# Tuning a nanobody against a Xanthomonadales protein

The target was a carboxypeptidase regulatory-like domain-containing protein from Xanthomonadales, possibly just one domain of it.

Target sequence: MLHRRRLATLLLCSVLGAGSAHAQSSTLIGTTSDASTHEPLAGVRMTARGANGGTPTTVATDSSGNYRLTDLAPGTYTLQWDKPGYFTFVRADVQVRPNRTLRVNTELLPMAQSD

Starting nanobody: EVQLVESGGGLVQAGGFLRLSCELRGSTLSSGFTAWFRQAPGKEREFVAGMGSGSYYTEFVKGRFTISRDNAKSTVYLQMSSLKPEDTAIYFCARDSSSSIVSGPGEFDYWGRGTQVTVSS

The predicted pose of the binder on its target:
Amino acid sequence: MLHRRRLATLLLCSVLGAGSAHAQSSTLIGTTSDASTHEPLAGVRMTARGANGGTPTTVATDSSGNYRLTDLAPGTYTLQWDKPGYFTFVRADVQVRPNRTLRVNTELLPMAQSD
Amino acid sequence: EVQLVESGGGLVQAGGFLRLSCELRGSTLSSGFTAWFRQAPGKEREFVAGMGSGSYYTEFVKGRFTISRDNAKSTVYLQMSSLKPEDTAIYFCARDSSSSIVSGPGEFDYWGRGTQVTVSS
């Protein structure tokens, strides 16, 4: 005698957002320009390194010299800007507060000599 | 009367480290732009690193040197690591009291006397 009862799937919806607690998202924005001409700089690579480790995040400035970095965890960051023909610029000890937008505008110093 | 006093130079073997100090006297460090230059025998002074609202680095020292400051001591530091014989030079501290960020030696108002760094192979 074969048991042909299909067990009804117990729909146990555990709607616990335990993994979403303390999910905080911050944004870093700014402009990057040439320190001598004050013209906006496209293609500047900005790297954010958190003091607590994790993978560094890198973005580039657009044609208007703007960058935007979303979904940052709160904490202390070291920020670095790189572009060929410019000295590397570094901002240490940058505090990123929970659920805030931080603006950091920068000027890059061209390597062109002042002869 | 603004004065810059360098210290911390010396003889070190390749792969070694040194910390240079530049004490600013007669002004407030927290404003202006302070930089390290170096000059090897027979060469022009060249920009190494600068400190304003953040830090600027020339390509050949990237990752090996770190500039920092202590406003309470009116002192700017150059931490030098992984030193190479080609780093041998007189290291000069320079200051521009304007708000401009500059890299040309002629654009700096004040200069220290320099401190010798010698890196032996």
């Amino acid at each position: 005698m074969l048991h042909r009862r299909r067990l009804a799937t117990l729909l146990l919806c555990s709607v616990l957002g335990a993994g979403s607690a303390h999910a905080q998202s911050s944004t870093l924005i700014g402009t990057t320009s040439d320190a001598s001409t004050h013209e906006p700089l496209a293609g500047v690579r900005m790297t954010a390194r958190g003091a607590n480790g994790g993978t560094p995040t890198t973005v580039a400035t657009d044609s208007s010299g703007n960058y935007r970095l979303t979904d940052l965890a709160p904490g202390t960051y070291t920020l670095q800007w790189d572009k060929p023909g410019y000295f590397t610029f570094v901002r240490a000890d940058v505090q990123v507060r929970p659920n805030r937008t931080l603006r950091v505008n920068t000027e890059l110093l061209p390597m062109a000599q002042s002869d | 009367e603004v004065q810059l006093v360098e210290s911390g130079g010396g003889l070190v073997q390749a792969g070694g480290f040194l910390r240079l100090s530049c004490e600013l006297r007669g002004s407030t460090l927290s404003s202006g732009f302070t930089a390290w230059f170096r000059q090897a025998p027979g060469k022009e002074r060249e920009f190494v690193a600068g400190m304003g609202s953040g830090s600027y680095y020339t390509e050949f020292v990237k990752g090996r040197f770190t500039i920092s400051r202590d406003n309470a001591k009116s002192t700017v530091y150059l931490q030098m690591s992984s030193l190479k014989p080609e780093d041998t030079a007189i290291y000069f501290c320079a200051r521009d009291s304007s708000s401009s960020i500059v890299s040309g030696p002629g654009e700096f108002d004040y200069w220290g006397r320099g401190t010798q760094v010698t890196v032996s192979s």

Residues are numbered sequentially along each chain, not by an antibody scheme. Every structure and outcome here came from a prediction model, with nothing measured in a lab.

In the starting design, the nanobody's CDR2 loop lay along a target strand. S55 and Y57 paired backbone to backbone with the target's V90 and T88, and S53 made a backbone hydrogen bond to its R91. Y56 rested against the target's F87, F89, L108 and L109 and hydrogen-bonded to the backbone of E107.

The target's F87 also met the nanobody's F47, T58 and S103, while its L109 met I101 and S103 of CDR3. The framework residue K62 formed a salt bridge with the target's D82. A script chose the mutations, applying each round's to the running best.

## Round 1: T58R, V102G and S103N

The nanobody's T58 lay against the target's F87, V102 grazed L109, and S103 touched both. With all three mutated, the design scored below the start. R58 stayed on F87 and G102 still brushed L109. N103 kept F87 and hydrogen-bonded to the backbone of the target's P110, but let go of L109. No single mutation could be blamed.

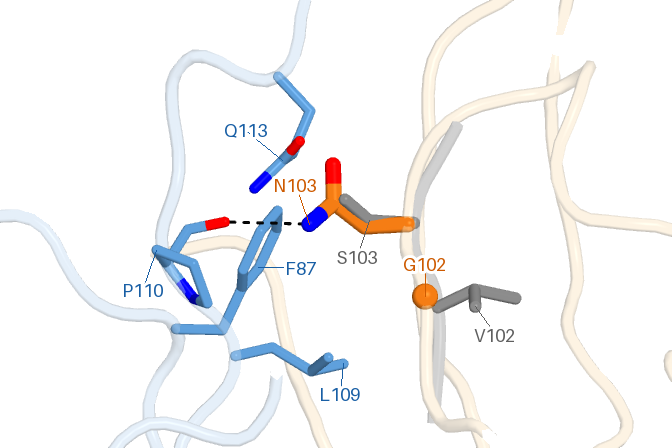
S103N and V102G near the target's F87, L109 and P110, with old side chains in gray, new ones in orange and target residues in blue. In every panel, a dashed line is a polar contact in that particular model; the text counts only contacts that most of the models share.

## Round 2: S103N

This round changed only S103, the small CDR3 residue beside the target's F87 and L109. The calculation disfavored it. Asparagine again traded L109 for a hydrogen bond to P110, and the nanobody's Y56 lost touch with F87. A larger polar group probably fitted this greasy spot less well, even with a new bond.

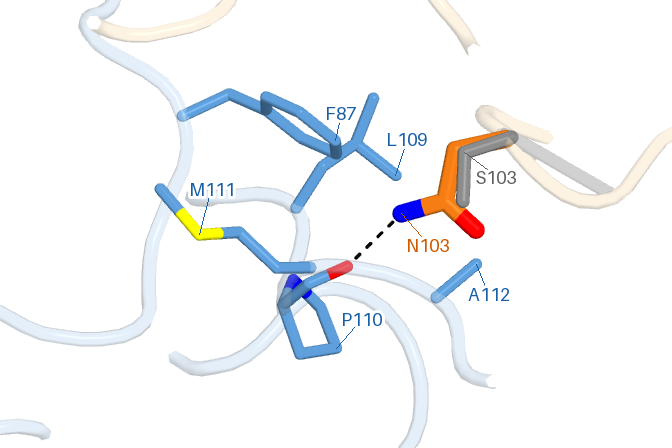
S103N with the target's F87, L109 and P110.

## Round 3: S103M

The same serine, against the target's F87 and L109, became a long, nonpolar methionine. The variant scored far below the start, and the model could not place it reliably. With both a polar and a greasy replacement faring poorly, limited room seemed the likely explanation.

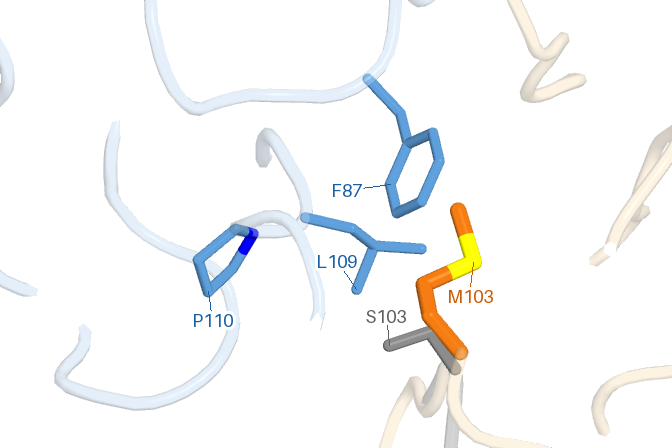
S103M beside the target's F87, L109 and P110.

## Round 4: T58S and G106S

T58S removed a methyl group from a CDR2 residue touching the target's F87, while G106S changed a CDR3 position with no steady contact. The pair scored above the start and became the running best.

S58 still met F87, S106 stayed off the target, and the nanobody's Y56 came away from F87. Less crowding or a subtly reshaped CDR3 might have helped, but the contacts did not explain the gain.

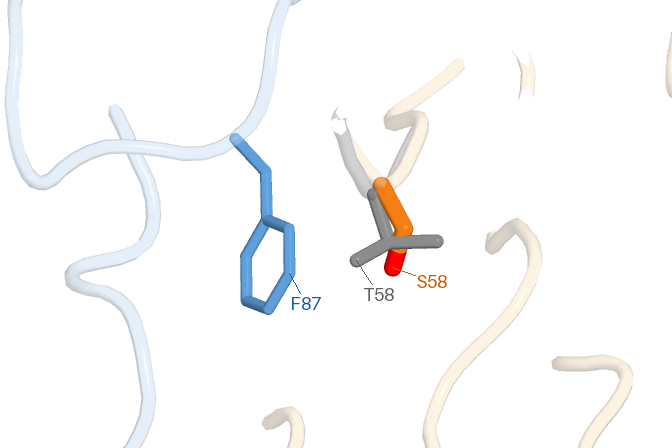
T58S next to the target's F87.

## Round 5: Y56Q and V102W

Y56 now lay on the target's F89, L108 and L109 and bonded to the E107 backbone, while V102 only skimmed L109. Putting glutamine and tryptophan in their places was expected to hurt badly. No dependable pose emerged. Glutamine can hydrogen-bond but lacks a broad ring to cover hydrophobic neighbors, though the bulky tryptophan could also have been responsible.

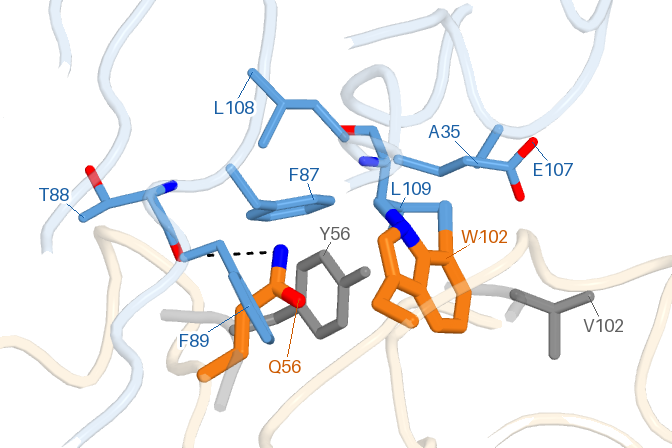
Y56Q and V102W among the target's F87, F89, E107, L108 and L109.

## Round 6: Y56L and V102F

Here leucine replaced the tyrosine on the target's F89, L108 and L109, and phenylalanine replaced the valine at the edge of L109. This pair also scored far below the running best, with its placement uncertain. Leucine is greasy but cannot make a side-chain hydrogen bond to E107. Its effect could not be separated from the added bulk at 102.

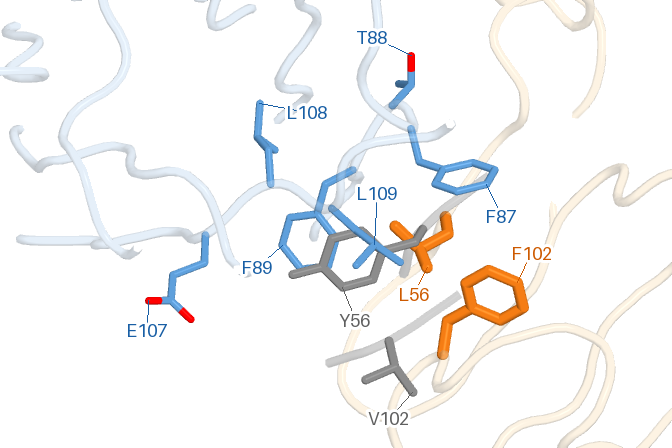
Y56L and V102F with the target's F89, E107, L108 and L109.

## Round 7: S55G

The nanobody's S55 held the target's V90 through a backbone hydrogen bond. The calculation favored removing its side chain, and S55G was carried forward. G55 kept the same bond. Glycine can adopt backbone angles that strain other residues, so it may have let CDR2 settle more easily against the strand.

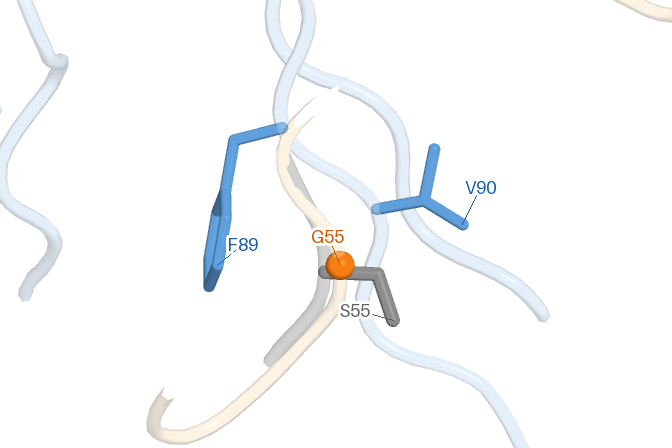
S55G alongside the target's F89 and V90.

## Round 8: D96S, V102G and G104N

All three mutations fell in CDR3, where D96 and G104 had no lasting target contact and V102 just reached L109. Together they scored above the running best and replaced it. S96 and N104 made no steady contacts either, and G102 still grazed L109. The benefit may have come from loop shape or the loss of a negative charge, but these contacts offered no explanation.

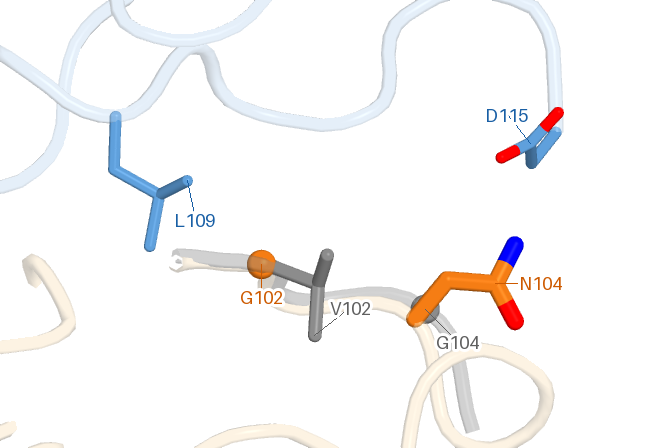
V102G and G104N with the target's L109 and D115.

## Round 9: G55S and G102L

G55, paired with the target's V90, went back to serine, and G102, at the fringe of L109, became leucine. The combination was expected to hurt. Both positions kept their contacts, but the nanobody's S53 lost its bond to R91. That fitted the preference for glycine seen in round 7, although leucine may have contributed.

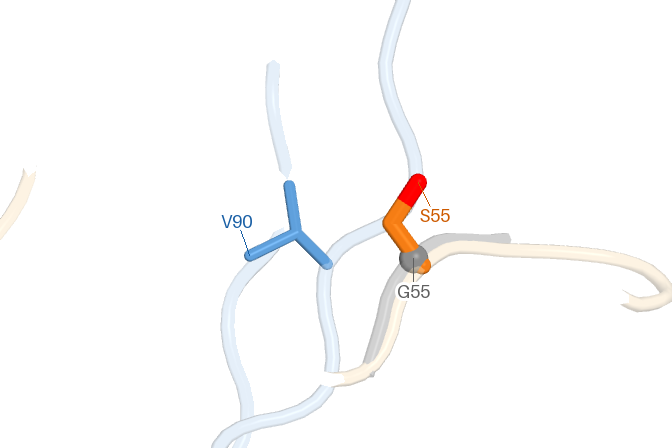
G55S opposite the target's V90.

## Round 10: Y56I, S58Y and S100R

At this stage Y56 touched the target's F89 and L109 and bonded to E107. S58 sat against F87, and S100 had no steady partner. Mutating all three was strongly disfavored, and the model found no convincing arrangement. Losing the ring at 56 and crowding F87 from 58 were both plausible causes.

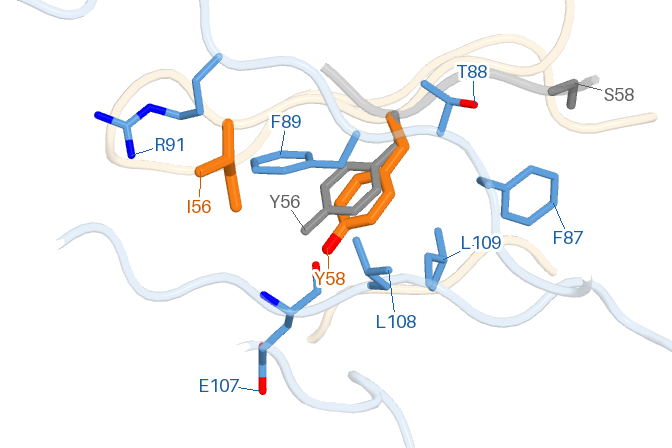
Y56I and S58Y laid onto the earlier design's pose, near the target's F87, F89, E107 and L109.

## Round 11: S58L

The small serine against the target's F87 became leucine. On its own, this mutation scored far below the running best.

The strand pairing slipped. L58 now made a backbone bond to the target's T88, and Y56 took over the V90 bond from G55 while leaving F89 to Y57. The bond from S53 to R91 disappeared. Leucine was probably too large for the space beside F87, pushing CDR2 out of register.

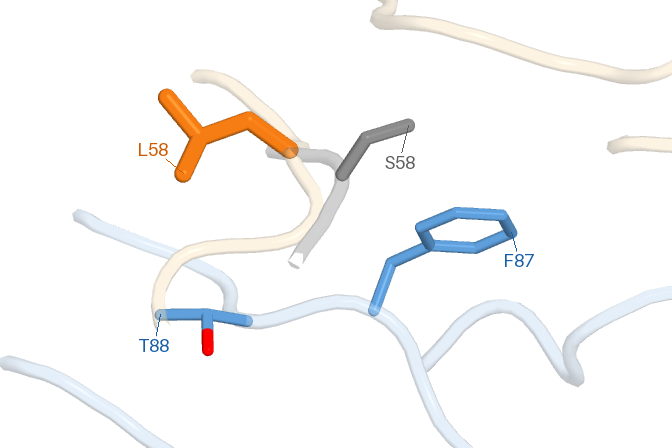
S58L with the target's F87 and T88.

## Round 12: Y56R and I101L

Y56 covered the target's F89 and L109 and bonded to E107, while I101 by now nestled against both A35 and L109. Swapping in arginine and leucine was expected to hurt a great deal.

R56 reproduced the tyrosine's contacts, but L101 only brushed A35, E107 and L109, and S53 lost R91. Looser packing at 101 or a charge on a hydrophobic patch could each have been costly. Touching the same residues did not guarantee an equally good fit.

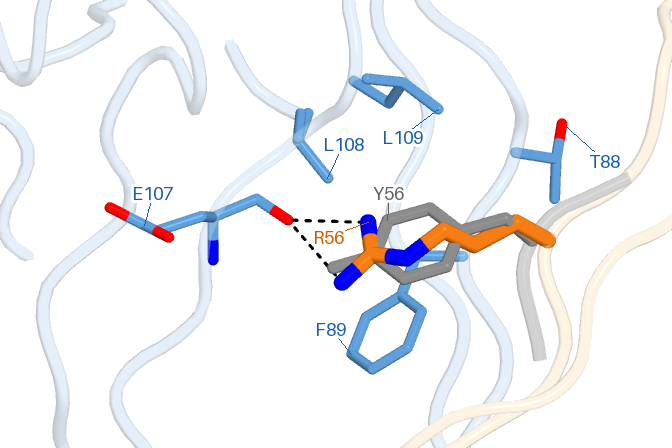
Y56R against the target's F89, E107 and L109.

## Round 13: Y56H, Y57V and I101Y

This round altered Y56 on the target's F89, L109 and E107, Y57 on T88 and V90, and I101 on A35 and L109. The calculation strongly disfavored the set.

H56 touched F89, L108 and L109 without bonding to E107, and V57 kept the T88 backbone bond but lost V90. Y101 held its neighbors and added a backbone bond to A35. Elsewhere, the nanobody's K62 touched T88 and regained its salt bridge to D82, and S100 bonded to the target's H38. These gains apparently could not offset the losses in CDR2.

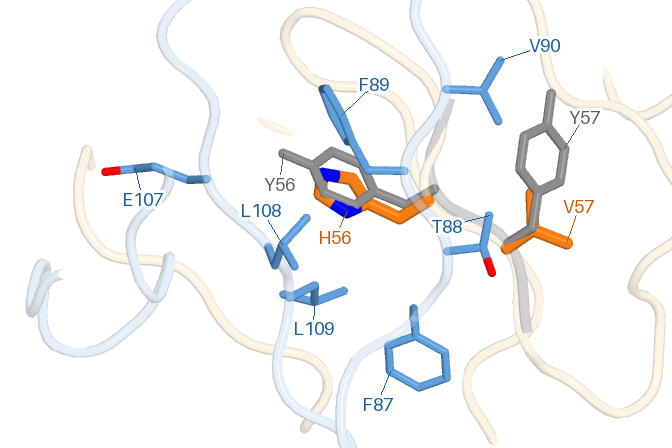
Y56H and Y57V with the target's T88, F89, V90, E107 and L109.

## Round 14: Y56G

Glycine stripped away the side chain that lay on the target's F89 and L109 and reached E107. The design fell far below the running best.

The pose shifted, leaving G56 in only faint contact with F89, V90 and R91. The nanobody's Y57 moved its backbone bond from T88 to V90, E59 took up T88, and S53 and G55 lost their bonds. This lone mutation suggested that the tyrosine anchored the strand pairing in its register.

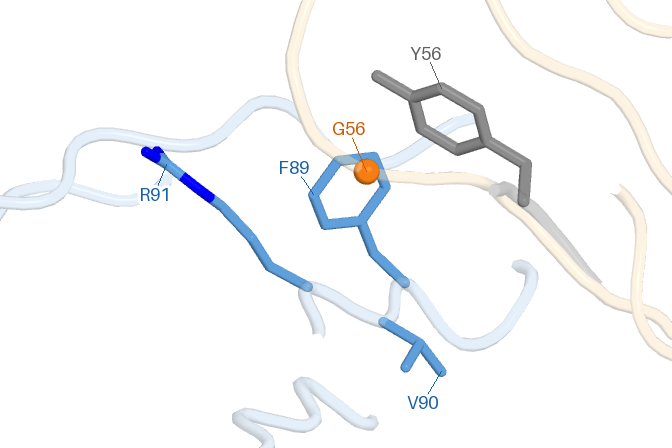
Y56G near the target's F89, V90 and R91, with the old binder laid onto the new pose.

## Round 15: Y57R

Y57 paired with the backbone of the target's T88 and leaned on V90. Arginine here was expected to hurt substantially. R57 kept the backbone bond, lay against T88 and found a hydrogen bond to the target's Q80, but it left V90. As with valine in round 13, the missing ring on V90 probably mattered.

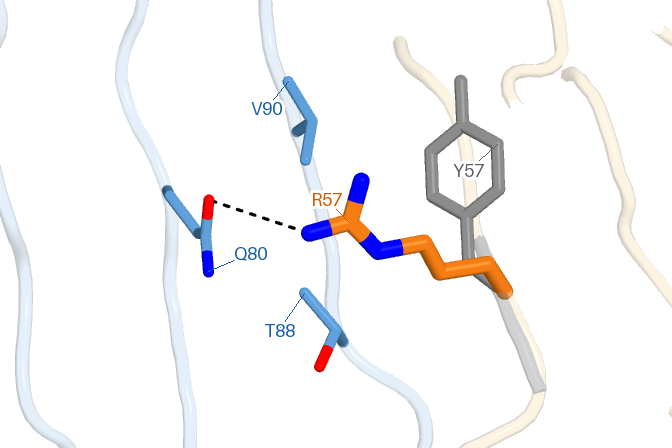
Y57R with the target's Q80, T88 and V90.

## Round 16: S53A, G55P and Y56V

These CDR2 positions bonded to the target's R91, V90 and E107, respectively, with Y56 also covering F89 and L109. The triple mutant scored far below the running best and had no trustworthy pose. Proline stiffens the backbone and lacks an amide hydrogen, which could disrupt strand pairing, but losing Y56 might have been enough.

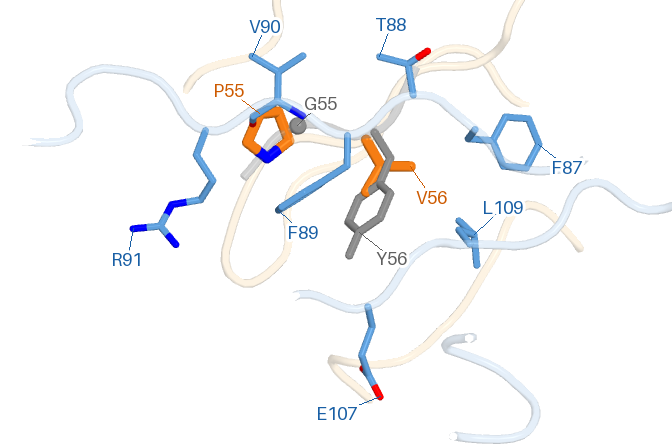
Y56V and G55P laid onto the earlier design's pose, beside the target's F89, V90, E107 and L109.

## Round 17: G102V

G102, in light contact with the target's L109, returned to the original valine. The design scored about level with the running best, which stayed in place. Valine skimmed L109 much as glycine had. This suggested that round 8 owed its gain to D96S, G104N or both.

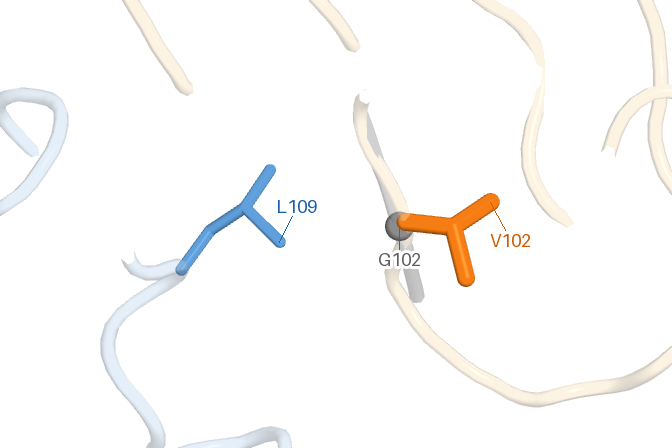
G102V near the target's L109.

## Round 18: G54E

The nanobody's G54 lay in glancing contact with the target's F89, V90 and R91. Glutamate was heavily disfavored, and the model could not settle on a pose. Although a negative charge might seem a match for R91, the position probably needed glycine's compactness or backbone freedom.

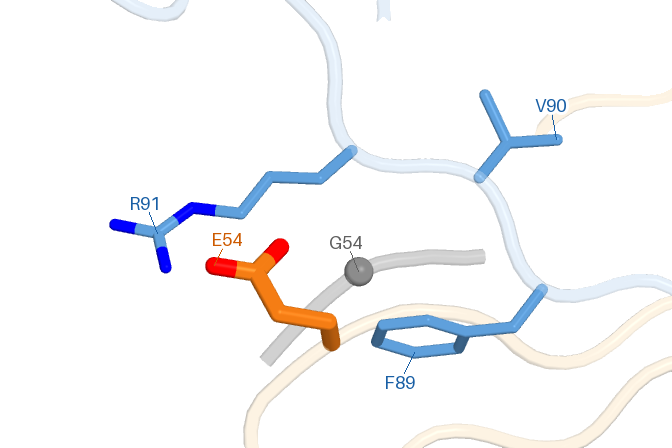
G54E by the target's F89, V90 and R91.

## Round 19: G54S, G55T and S58R

G54 grazed the target's F89, V90 and R91, G55 bonded to V90, and S58 touched F87. Enlarging all three gave a design that scored far below the running best, with no reliable placement. The mutations were not separated, but the result agreed with earlier signs that these positions suited very small residues.

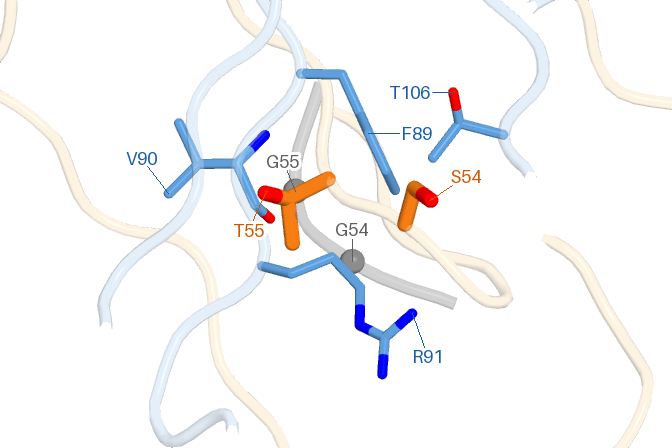
G55T and G54S laid onto the earlier design's pose, near the target's F89, V90 and R91.

## What this target wants

The best design came from round 8 and carried S55G, T58S, D96S, V102G, G104N and G106S. It scored far above the start, with a confidently predicted interface.

Final nanobody: EVQLVESGGGLVQAGGFLRLSCELRGSTLSSGFTAWFRQAPGKEREFVAGMGSGGYYSEFVKGRFTISRDNAKSTVYLQMSSLKPEDTAIYFCARSSSSSIGSNPSEFDYWGRGTQVTVSS

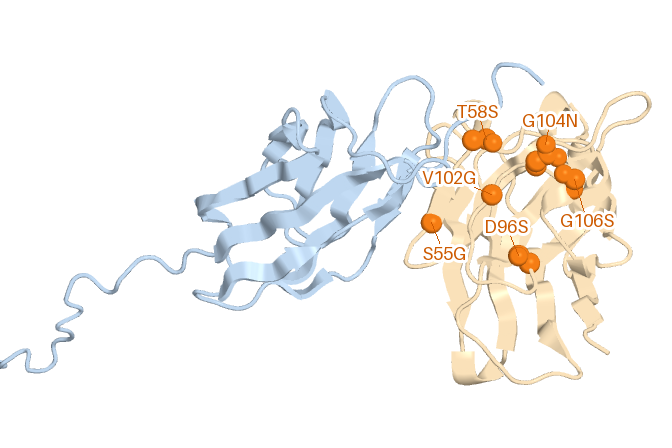
The whole final complex, with the target in pale blue, the nanobody in pale orange and side chains that differ from the start as orange spheres.

The predictions favored a CDR2 paired in register with the target's strand from T88 to R91, through the nanobody's S53, G55 and Y57. Two tyrosines appeared to hold it there: Y56 on the target's F89 and L109, with a hydrogen bond to the E107 backbone, and Y57 on V90. Every variant that replaced either scored far lower.

Around those rings, the calculation preferred small residues: glycine at 54 and 55, and serine at 58 and 103, where the nanobody met the target's F87 alongside the framework's F47. Hydrophobic I101 covered A35 and L109, though it was never changed alone. Position 102 accepted glycine or valine, and the changes at 96, 104 and 106 were favored only as parts of groups.

The predictions argued against adding bulk beside the target's F87, filling in the CDR2 glycines, or giving up packing on V90 and L109 for an extra hydrogen bond.